Q: What surface does this nanobody cover on its target, a PRC-barrel domain-containing protein from Arthrobacter?

The target sequence is: MTQRQDIHELQDATAWDSKDHKLGLVGQVHRDKDTGRLAWITVSLGLLETREHFIPLAGARVEGTNVHVAYDHDTIKDSPHIDIEPEMGLSPDDEAKLSRYYGL

The starting nanobody is: QVQLVESGGGLVQAGGSLRLSCAASGSTSGIRAMGWYRQAPGKQRELVAAINRRSDTEYGDFVKGRFTISRGNAKNTVYLQMNSLSVEDTAVYYCAALVYLPNPKSYMYWGQGTQVTVSS

A model of the two together, with the target as the first chain:
């Protein structure tokens, strides 16, 4: 299975880490501003957690309502904190920071 | 503002059970999830159990099936049934509520805590 999902299917998806451990429900889905392709999702790692974590869709596998990302839980947990203002999306600087962290 | 009131703590012998309750009041319409953390002296606060509006649940690894979180008939009340208690469960137990306030920010509110003491 490869990446051929629309944004609606990802927004309802359950996210799983690279070791098939459950991460949580997908929160936001973000496109690469240059290509228009889906590039990032967010998850909250717990029911009582205020922080959402950005995870690349690079290397992800989508199967029905499940998305299996290419990074393990601890990598995602330690990812950079990104403050997104409502309706602004990822800034170029924040996207670069995330890309550097994940080796993209 | 949300206020959280815990009850049900106390002294119990090892192997025993307690049921904790937490009621939320105030501006409760934004509550997305509620649950329990605990903190023993000299340790960091740790998740015990959480439940959201869809009744999805999450438990700390140390719970190992001994505790059950549930929602009360009032949407803003949660219970923690704690069975098979051991001395290592001795801690202050804090109710917590995750609330969305001005979209899309979220905040965590905390109760004052209730002491659970397990004697051998």
């Amino acid at each position: 299975m490869t990446q051929r999902q629309d944004i609606h299917e990802l927004q309802d998806a359950t996210a799983w880490d690279s070791k098939d451990h459950k991460l949580g429900l997908v929160g936001q889905v973000h496109r690469d501003k240059d290509t228009g392709r889906l590039a990032w999702i967010t998850v909250s790692l717990g029911l009582l957690e205020t922080r959402e974590h950005f995870i690349p869709l690079a290397g992800a596998r989508v199967e029905g309502t499940n998305v299996h990302v290419a990074y393990d839980h601890d990598t995602i947990k330690d990812s950079p904190h990104i403050d997104i203002e409502p309706e602004m999306g990822l800034s170029p600087d924040d996207e670069a920071k995330l890309s550097r962290y994940y080796g993209l | 503002q949300v206020q959280l009131v815990e009850s049900g703590g106390g002294l119990v012998q090892a192997g025993g059970s307690l049921r904790l309750s937490c009621a939320a009041s105030g501006s409760t319409s934004g509550i997305r999830a509620m649950g329990w953390y605990r903190q023993a002296p000299g340790k960091q606060r740790e998740l015990v159990a959480a439940i959201n509006r869809r009744s999805d649940t999450e438990y700390g690894d140390f719970v190992k099936g001994r505790f059950t979180i549930s929602r009360g008939n009032a949407k803003n009340t949660v219970y923690l049934q704690m069975n098979s208690l051991s001395v290592e469960d001795t801690a202050v137990y804090y109710c917590a509520a995750l609330v969305y306030l001005p979209n899309p920010k979220s905040y965590m509110y905390w109760g004052q805590g209730t002491q659970v003491t397990v004697s051998s």

A: Mainly a loop bearing the target's Leu47, Leu48 and Thr50, with a further contact at its Pro86. Numbering runs sequentially along each chain, without an antibody scheme. All structures and binding effects here, however believable, are computed rather than measured.

Q: What do Y100R and P104G do in CDR3?

A: Tyr100 has no stable partner, and Pro104 rests on target Pro86. Predicted affinity rises, and this mutant becomes the parent sequence, the baseline for further substitutions. Arg100 lies against target Gly27 and forms a salt bridge with target Glu52, while Gly104 grazes target Gln28. Charge pairing may help, as may a freer loop.

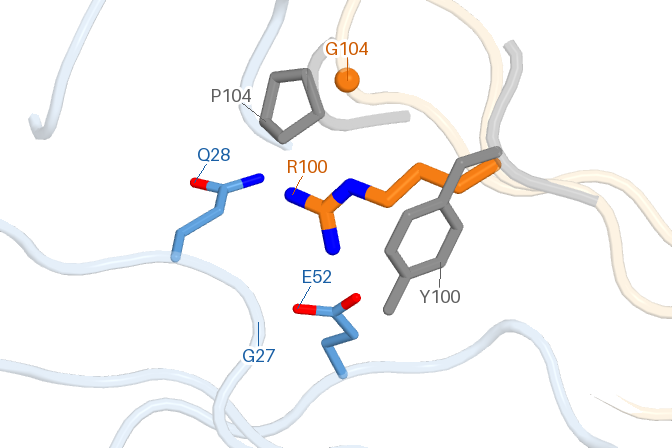
Y100R and P104G near target Gly27, Gln28 and Glu52, with old side chains gray, new ones orange and target residues blue. In every panel, a dashed line is a polar contact in that particular model; only those that persist from model to model count as bonds in the text.

Q: What about R32K and A33Y in CDR1, with Y107L in CDR3?

A: Arg32 pairs with target Asp12, Ala33 skims the target's two loop leucines, and Tyr107 brushes target Thr50. Computed binding goes down sharply. No reliable bound arrangement emerges, so crowding by Tyr33 is only a guess.

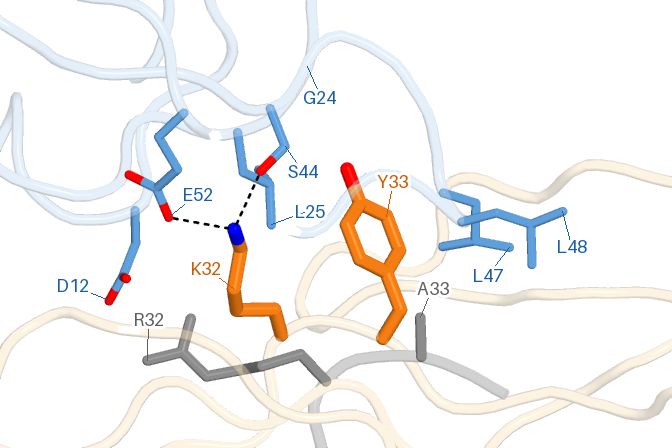
R32K and A33Y near target Asp12, Leu47 and Leu48.

Q: And M108A, in CDR3?

A: Met108 lies across target Leu48, Glu49 and Thr50. Predicted affinity holds about level, and the parent sequence stays. Ala108 only just reaches target Thr50, and framework Tyr37 loses its hydrogen bond to target Leu48's backbone. Neither that bond nor the long side chain seems essential.

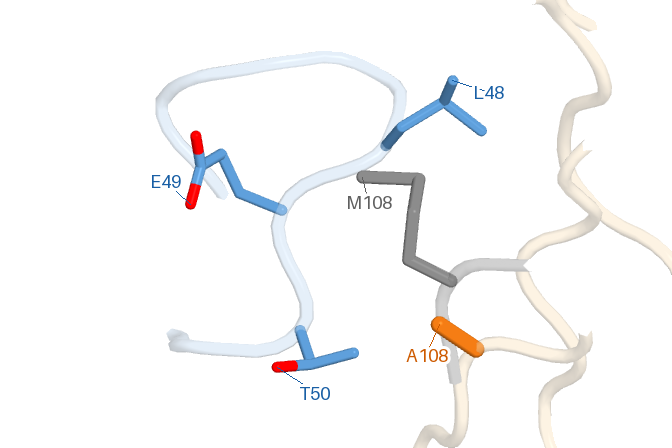
M108A beside target Leu48, Glu49 and Thr50.

Q: How does M108Y compare?

A: It replaces the same methionine on the same loop, and the modelled interaction gets weaker. Tyr108 contacts target Leu48 and Thr50 and even hydrogen-bonds to that leucine's backbone. Those contacts do not explain the drop, though a rigid ring may fit awkwardly.

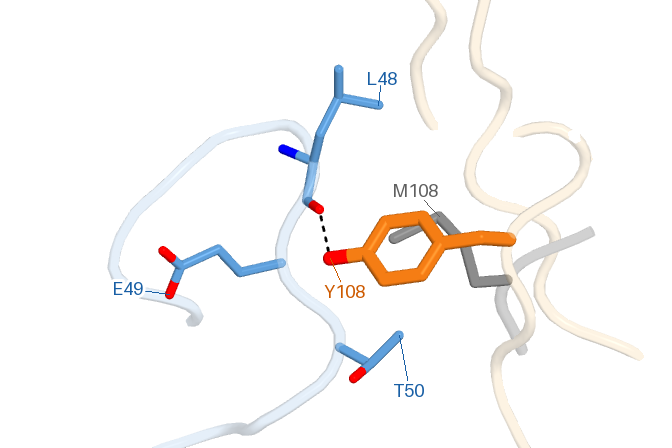
M108Y beside target Leu48, Glu49 and Thr50.

Q: What of A50V in CDR2, with L98V and K105Y in CDR3?

A: Ala50 sits against target Leu47 and Leu48, Leu98 against target Thr50, and Lys105 against target Pro86. The mutant is far inferior by the score. Both valines contact the target loop, and Tyr105 hydrogen-bonds to the backbone of target Ile84 and Glu85. Perhaps the branched Val50 displaces the leucines, but no substitution can be singled out.

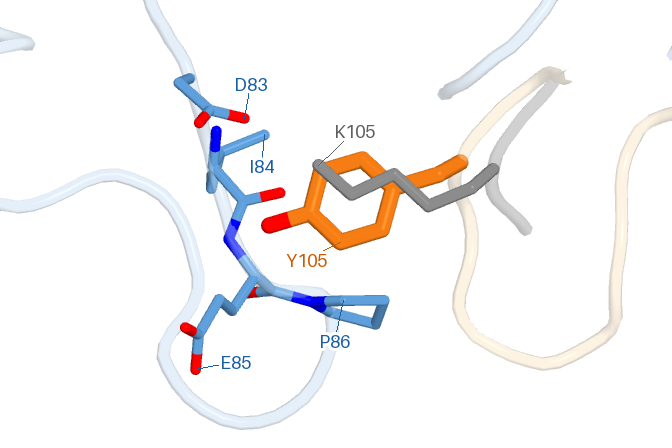
K105Y near target Ile84, Glu85 and Pro86.

Q: Does G104N alter anything?

A: Gly104 makes only glancing contact with target Gln28. Computed binding is essentially unchanged, so glycine stays. Asn104 is just as peripheral, which probably leaves its amide little to do.

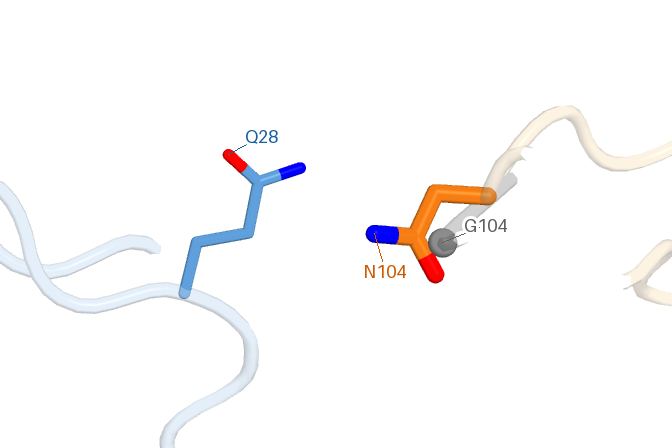
G104N beside target Gln28.

Q: What happens with N52F in CDR2, plus Y107F?

A: The binder's Asn52 leans on target Leu47, while Tyr107 hardly reaches target Thr50. Predicted affinity falls steeply, and the binder cannot be placed with confidence. Position 107 loses only a hydroxyl, so the new ring at binder position 52 is the likelier cause.

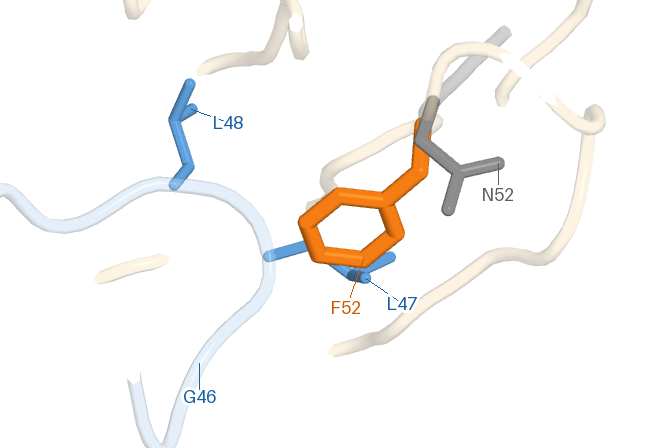
N52F overlaid on the parent's pose, near target Gly46, Leu47 and Leu48.

Q: And D56G and E58K in CDR2, with N103D in CDR3?

A: Asp56 forms a salt bridge with target Lys22, Glu58 hydrogen-bonds to target Leu47's backbone, and Asn103 touches target Pro86. The modelled interaction gets much weaker. Asp103 keeps its contact and Lys58 still meets the leucine, but the salt bridge and hydrogen bond vanish. Losing both CDR2 carboxylates plausibly accounts for this.

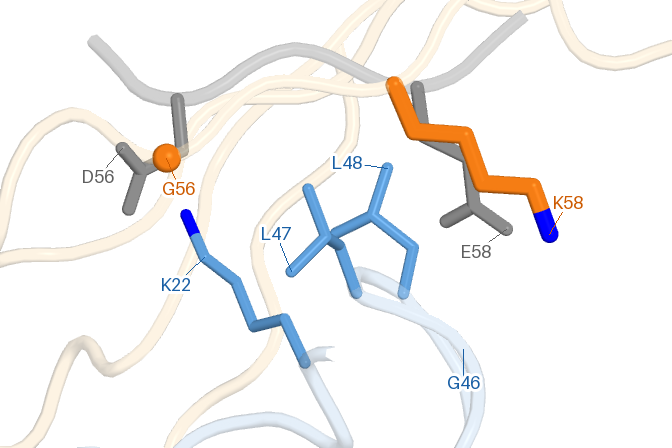
E58K and D56G near target Lys22 and Leu47.

Q: How do L98P, R100M and N103L fare?

A: Leu98 touches target Thr50, Arg100 target Gly27 and Glu52, and Asn103 target Pro86. The mutant is comparable by the score and is not kept. Pro98 meets target Leu48, Met100 touches target Gly27, Gln28 and Glu52, and Leu103 spans target Pro86 to Met88. Added packing may offset the lost salt bridge.

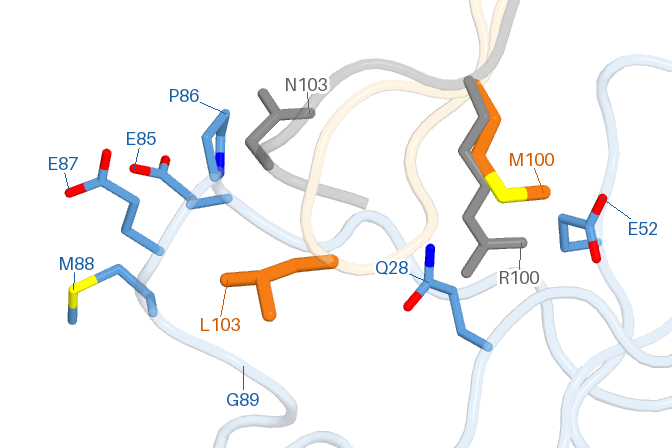
N103L and R100M near target Gln28, Glu52, Pro86 and Met88.

Q: What does E58I do alone?

A: Glu58 both rests on target Leu47 and bonds to its backbone. Computed binding goes down. Ile58 preserves the packing, but its side chain cannot hydrogen-bond, which suggests that the polar contact matters.

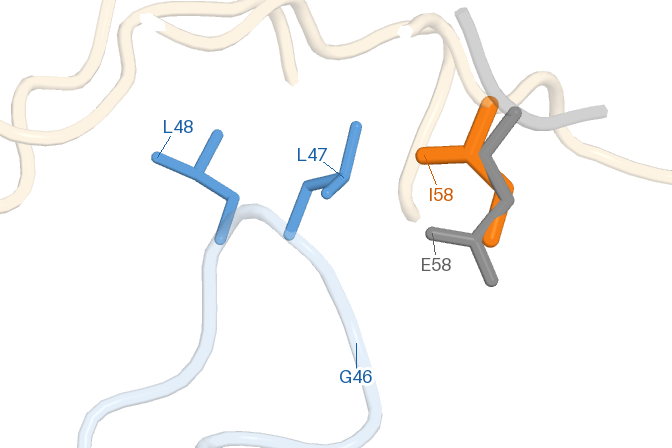
E58I beside target Gly46, Leu47 and Leu48.

Q: And N103L alone?

A: Asn103 lies on target Pro86. Predicted affinity scarcely moves, and asparagine is retained. This time Leu103 merely brushes target Gln28, Pro86 and Glu87, so its closer packing earlier probably depends on the accompanying substitutions.

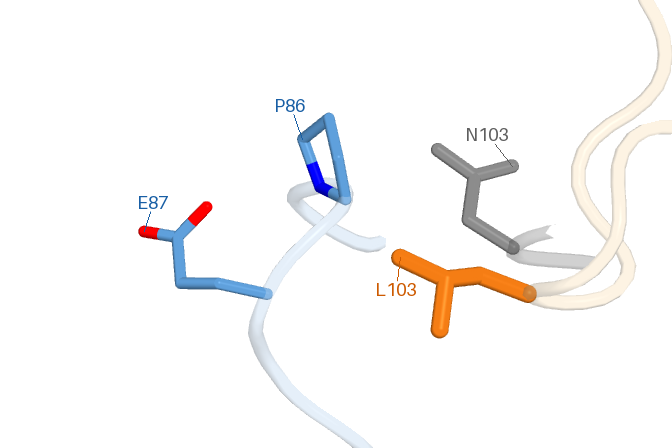
N103L beside target Pro86 and Glu87.

Q: What comes of R53F and R54K in CDR2, with M108L?

A: Arg53 has no lasting contact, Arg54 hydrogen-bonds to target Thr14 and the backbone of target Asp12, and Met108 spans target Leu48 to Thr50. The modelled interaction gets stronger, making this the parent sequence. Phe53 settles on target Asp12 and Leu25, Lys54 keeps the backbone bond and also reaches that leucine, and Leu108 contacts target Leu48. Covering a hydrophobic residue with the new ring is a plausible reason, though the credit belongs to the set.

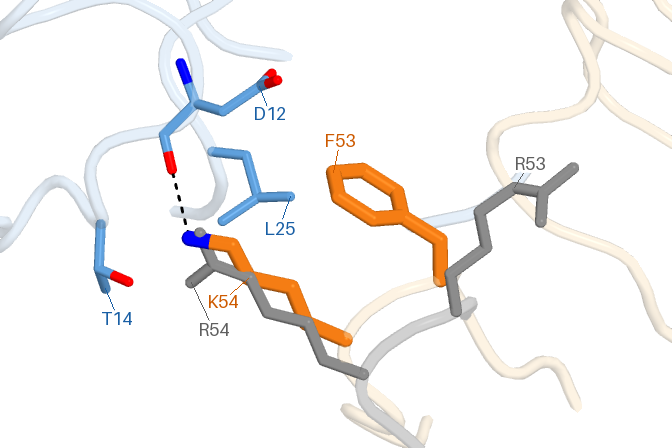
R54K and R53F near target Asp12, Thr14 and Leu25.

Q: What about A33F with K54M?

A: Ala33 now sits against target Leu47, and Lys54 engages target Asp12 and Leu25. Predicted affinity falls a long way, with no trustworthy complex to inspect. As with A33Y, a ring at position 33 may lack room, although neither substitution appears alone.

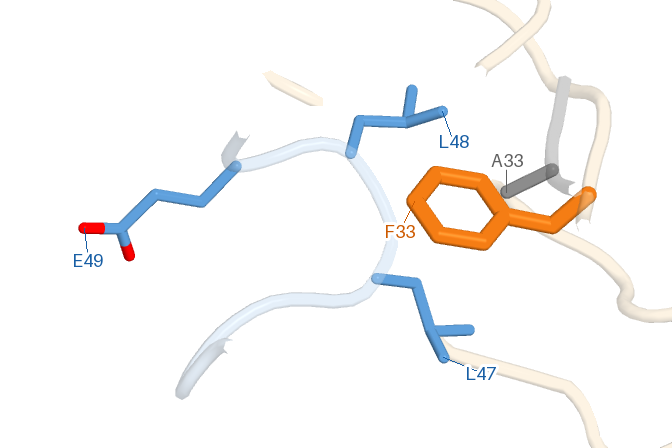
A33F near target Leu47, Leu48 and Glu49.

Q: And R32Y with L98F?

A: Arg32 makes a salt bridge to target Asp12, and Leu98 contacts target Leu48 and Thr50. Computed binding stays about even, and neither is adopted. Tyr32 hydrogen-bonds to the same aspartate, while Phe98 adds target Glu49 to the leucine's contacts. Each may cover its predecessor's role.

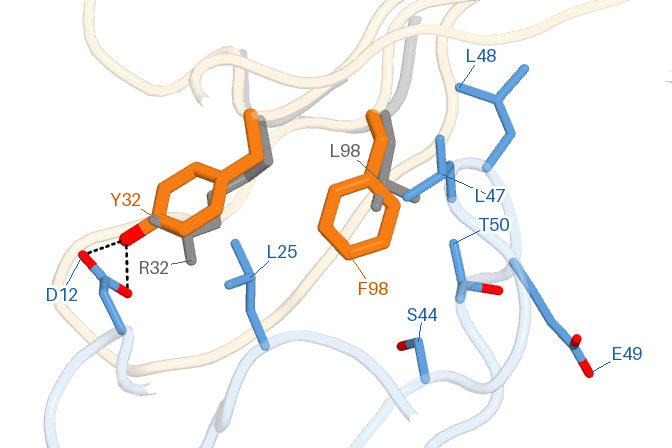
L98F and R32Y near target Asp12, Leu48, Glu49 and Thr50.

Q: What does Y107N do?

A: Tyr107 only skims target Thr50. The modelled interaction is much the same, so tyrosine remains. Asn107 touches just as lightly, suggesting that this side chain contributes little.

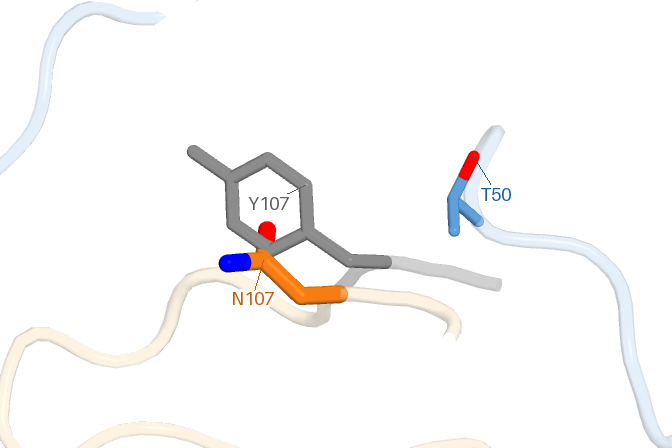
Y107N beside target Thr50.

Q: What if Y107N comes with A50M and N52W?

A: The binder's Ala50 and Asn52 both meet target Leu47, the alanine also meets target Leu48, and Tyr107 is marginal. By the score, this mutant is greatly inferior, and its placement on the target is uncertain. Since Y107N alone is neutral, the added CDR2 bulk probably obstructs the target's leucines.

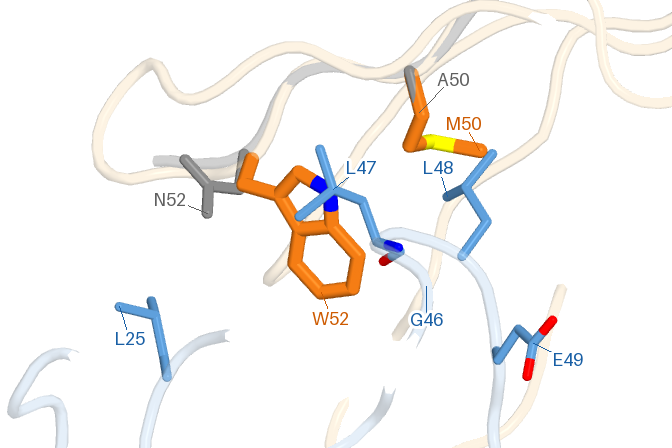
N52W and A50M overlaid on the parent's pose, near target Leu25, Leu47 and Leu48.

Q: And S106L, in CDR3?

A: Ser106 makes faint contact with target Thr50 and Glu52. Computed binding goes up, and the mutant becomes the parent sequence. Leu106 packs against both residues, probably filling space that serine leaves open.

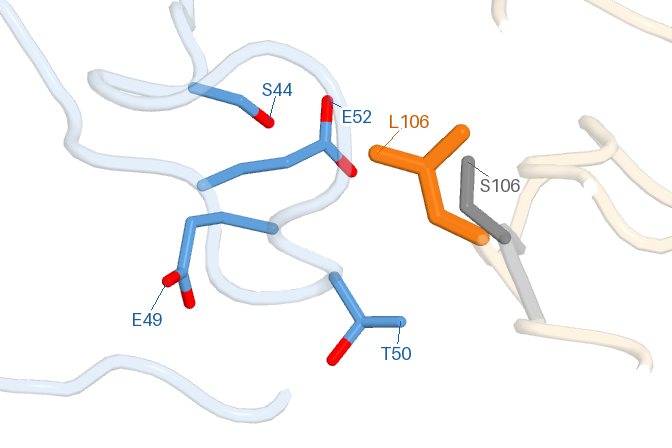
S106L near target Ser44, Glu49, Thr50 and Glu52.

Q: Which design is best overall?

A: The one carrying R53F, R54K, Y100R, P104G, S106L and M108L. It is far superior to the start by the score, and its interface is predicted with confidence.

Its sequence is: QVQLVESGGGLVQAGGSLRLSCAASGSTSGIRAMGWYRQAPGKQRELVAAINFKSDTEYGDFVKGRFTISRGNAKNTVYLQMNSLSVEDTAVYYCAALVRLPNGKLYLYWGQGTQVTVSS

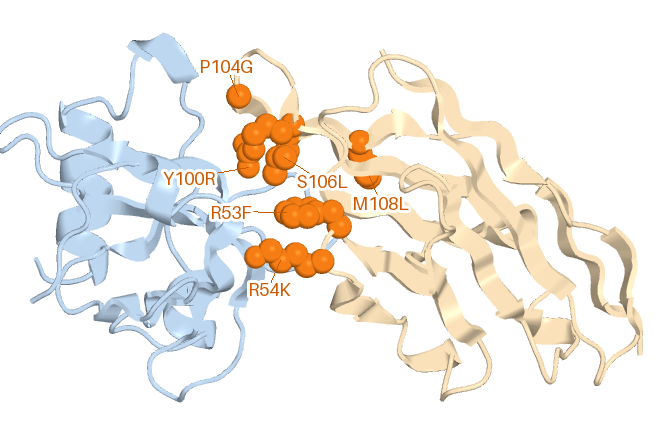
The whole final complex, with the target pale blue, the binder pale orange and side chains that differ from the start as orange spheres.

Q: So what does this target want from a binder?

A: The predictions favor a close fit around target Leu47 and Leu48. On the binder, that means compact Ala33, Ala50 and Asn52, packing from Tyr37, Leu98 and Leu108, and a side chain like Glu58 that bonds to the loop's backbone. Nearby, they favor hydrophobic cover, with Leu106 on target Thr50 and Glu52 and, less certainly, Phe53 on target Leu25.

Complementary charges surround this core: Arg32 with target Asp12, Asp56 with target Lys22, Arg100 with target Glu52, and Lys105 with target Glu85. Both arginines appear replaceable in combinations that preserve contact, and positions 103, 104 and 107 look tolerant. The predictions disfavor tyrosine at 108, loss of the hydrogen bond from 58, and combinations that enlarge binder positions 33, 50 or 52.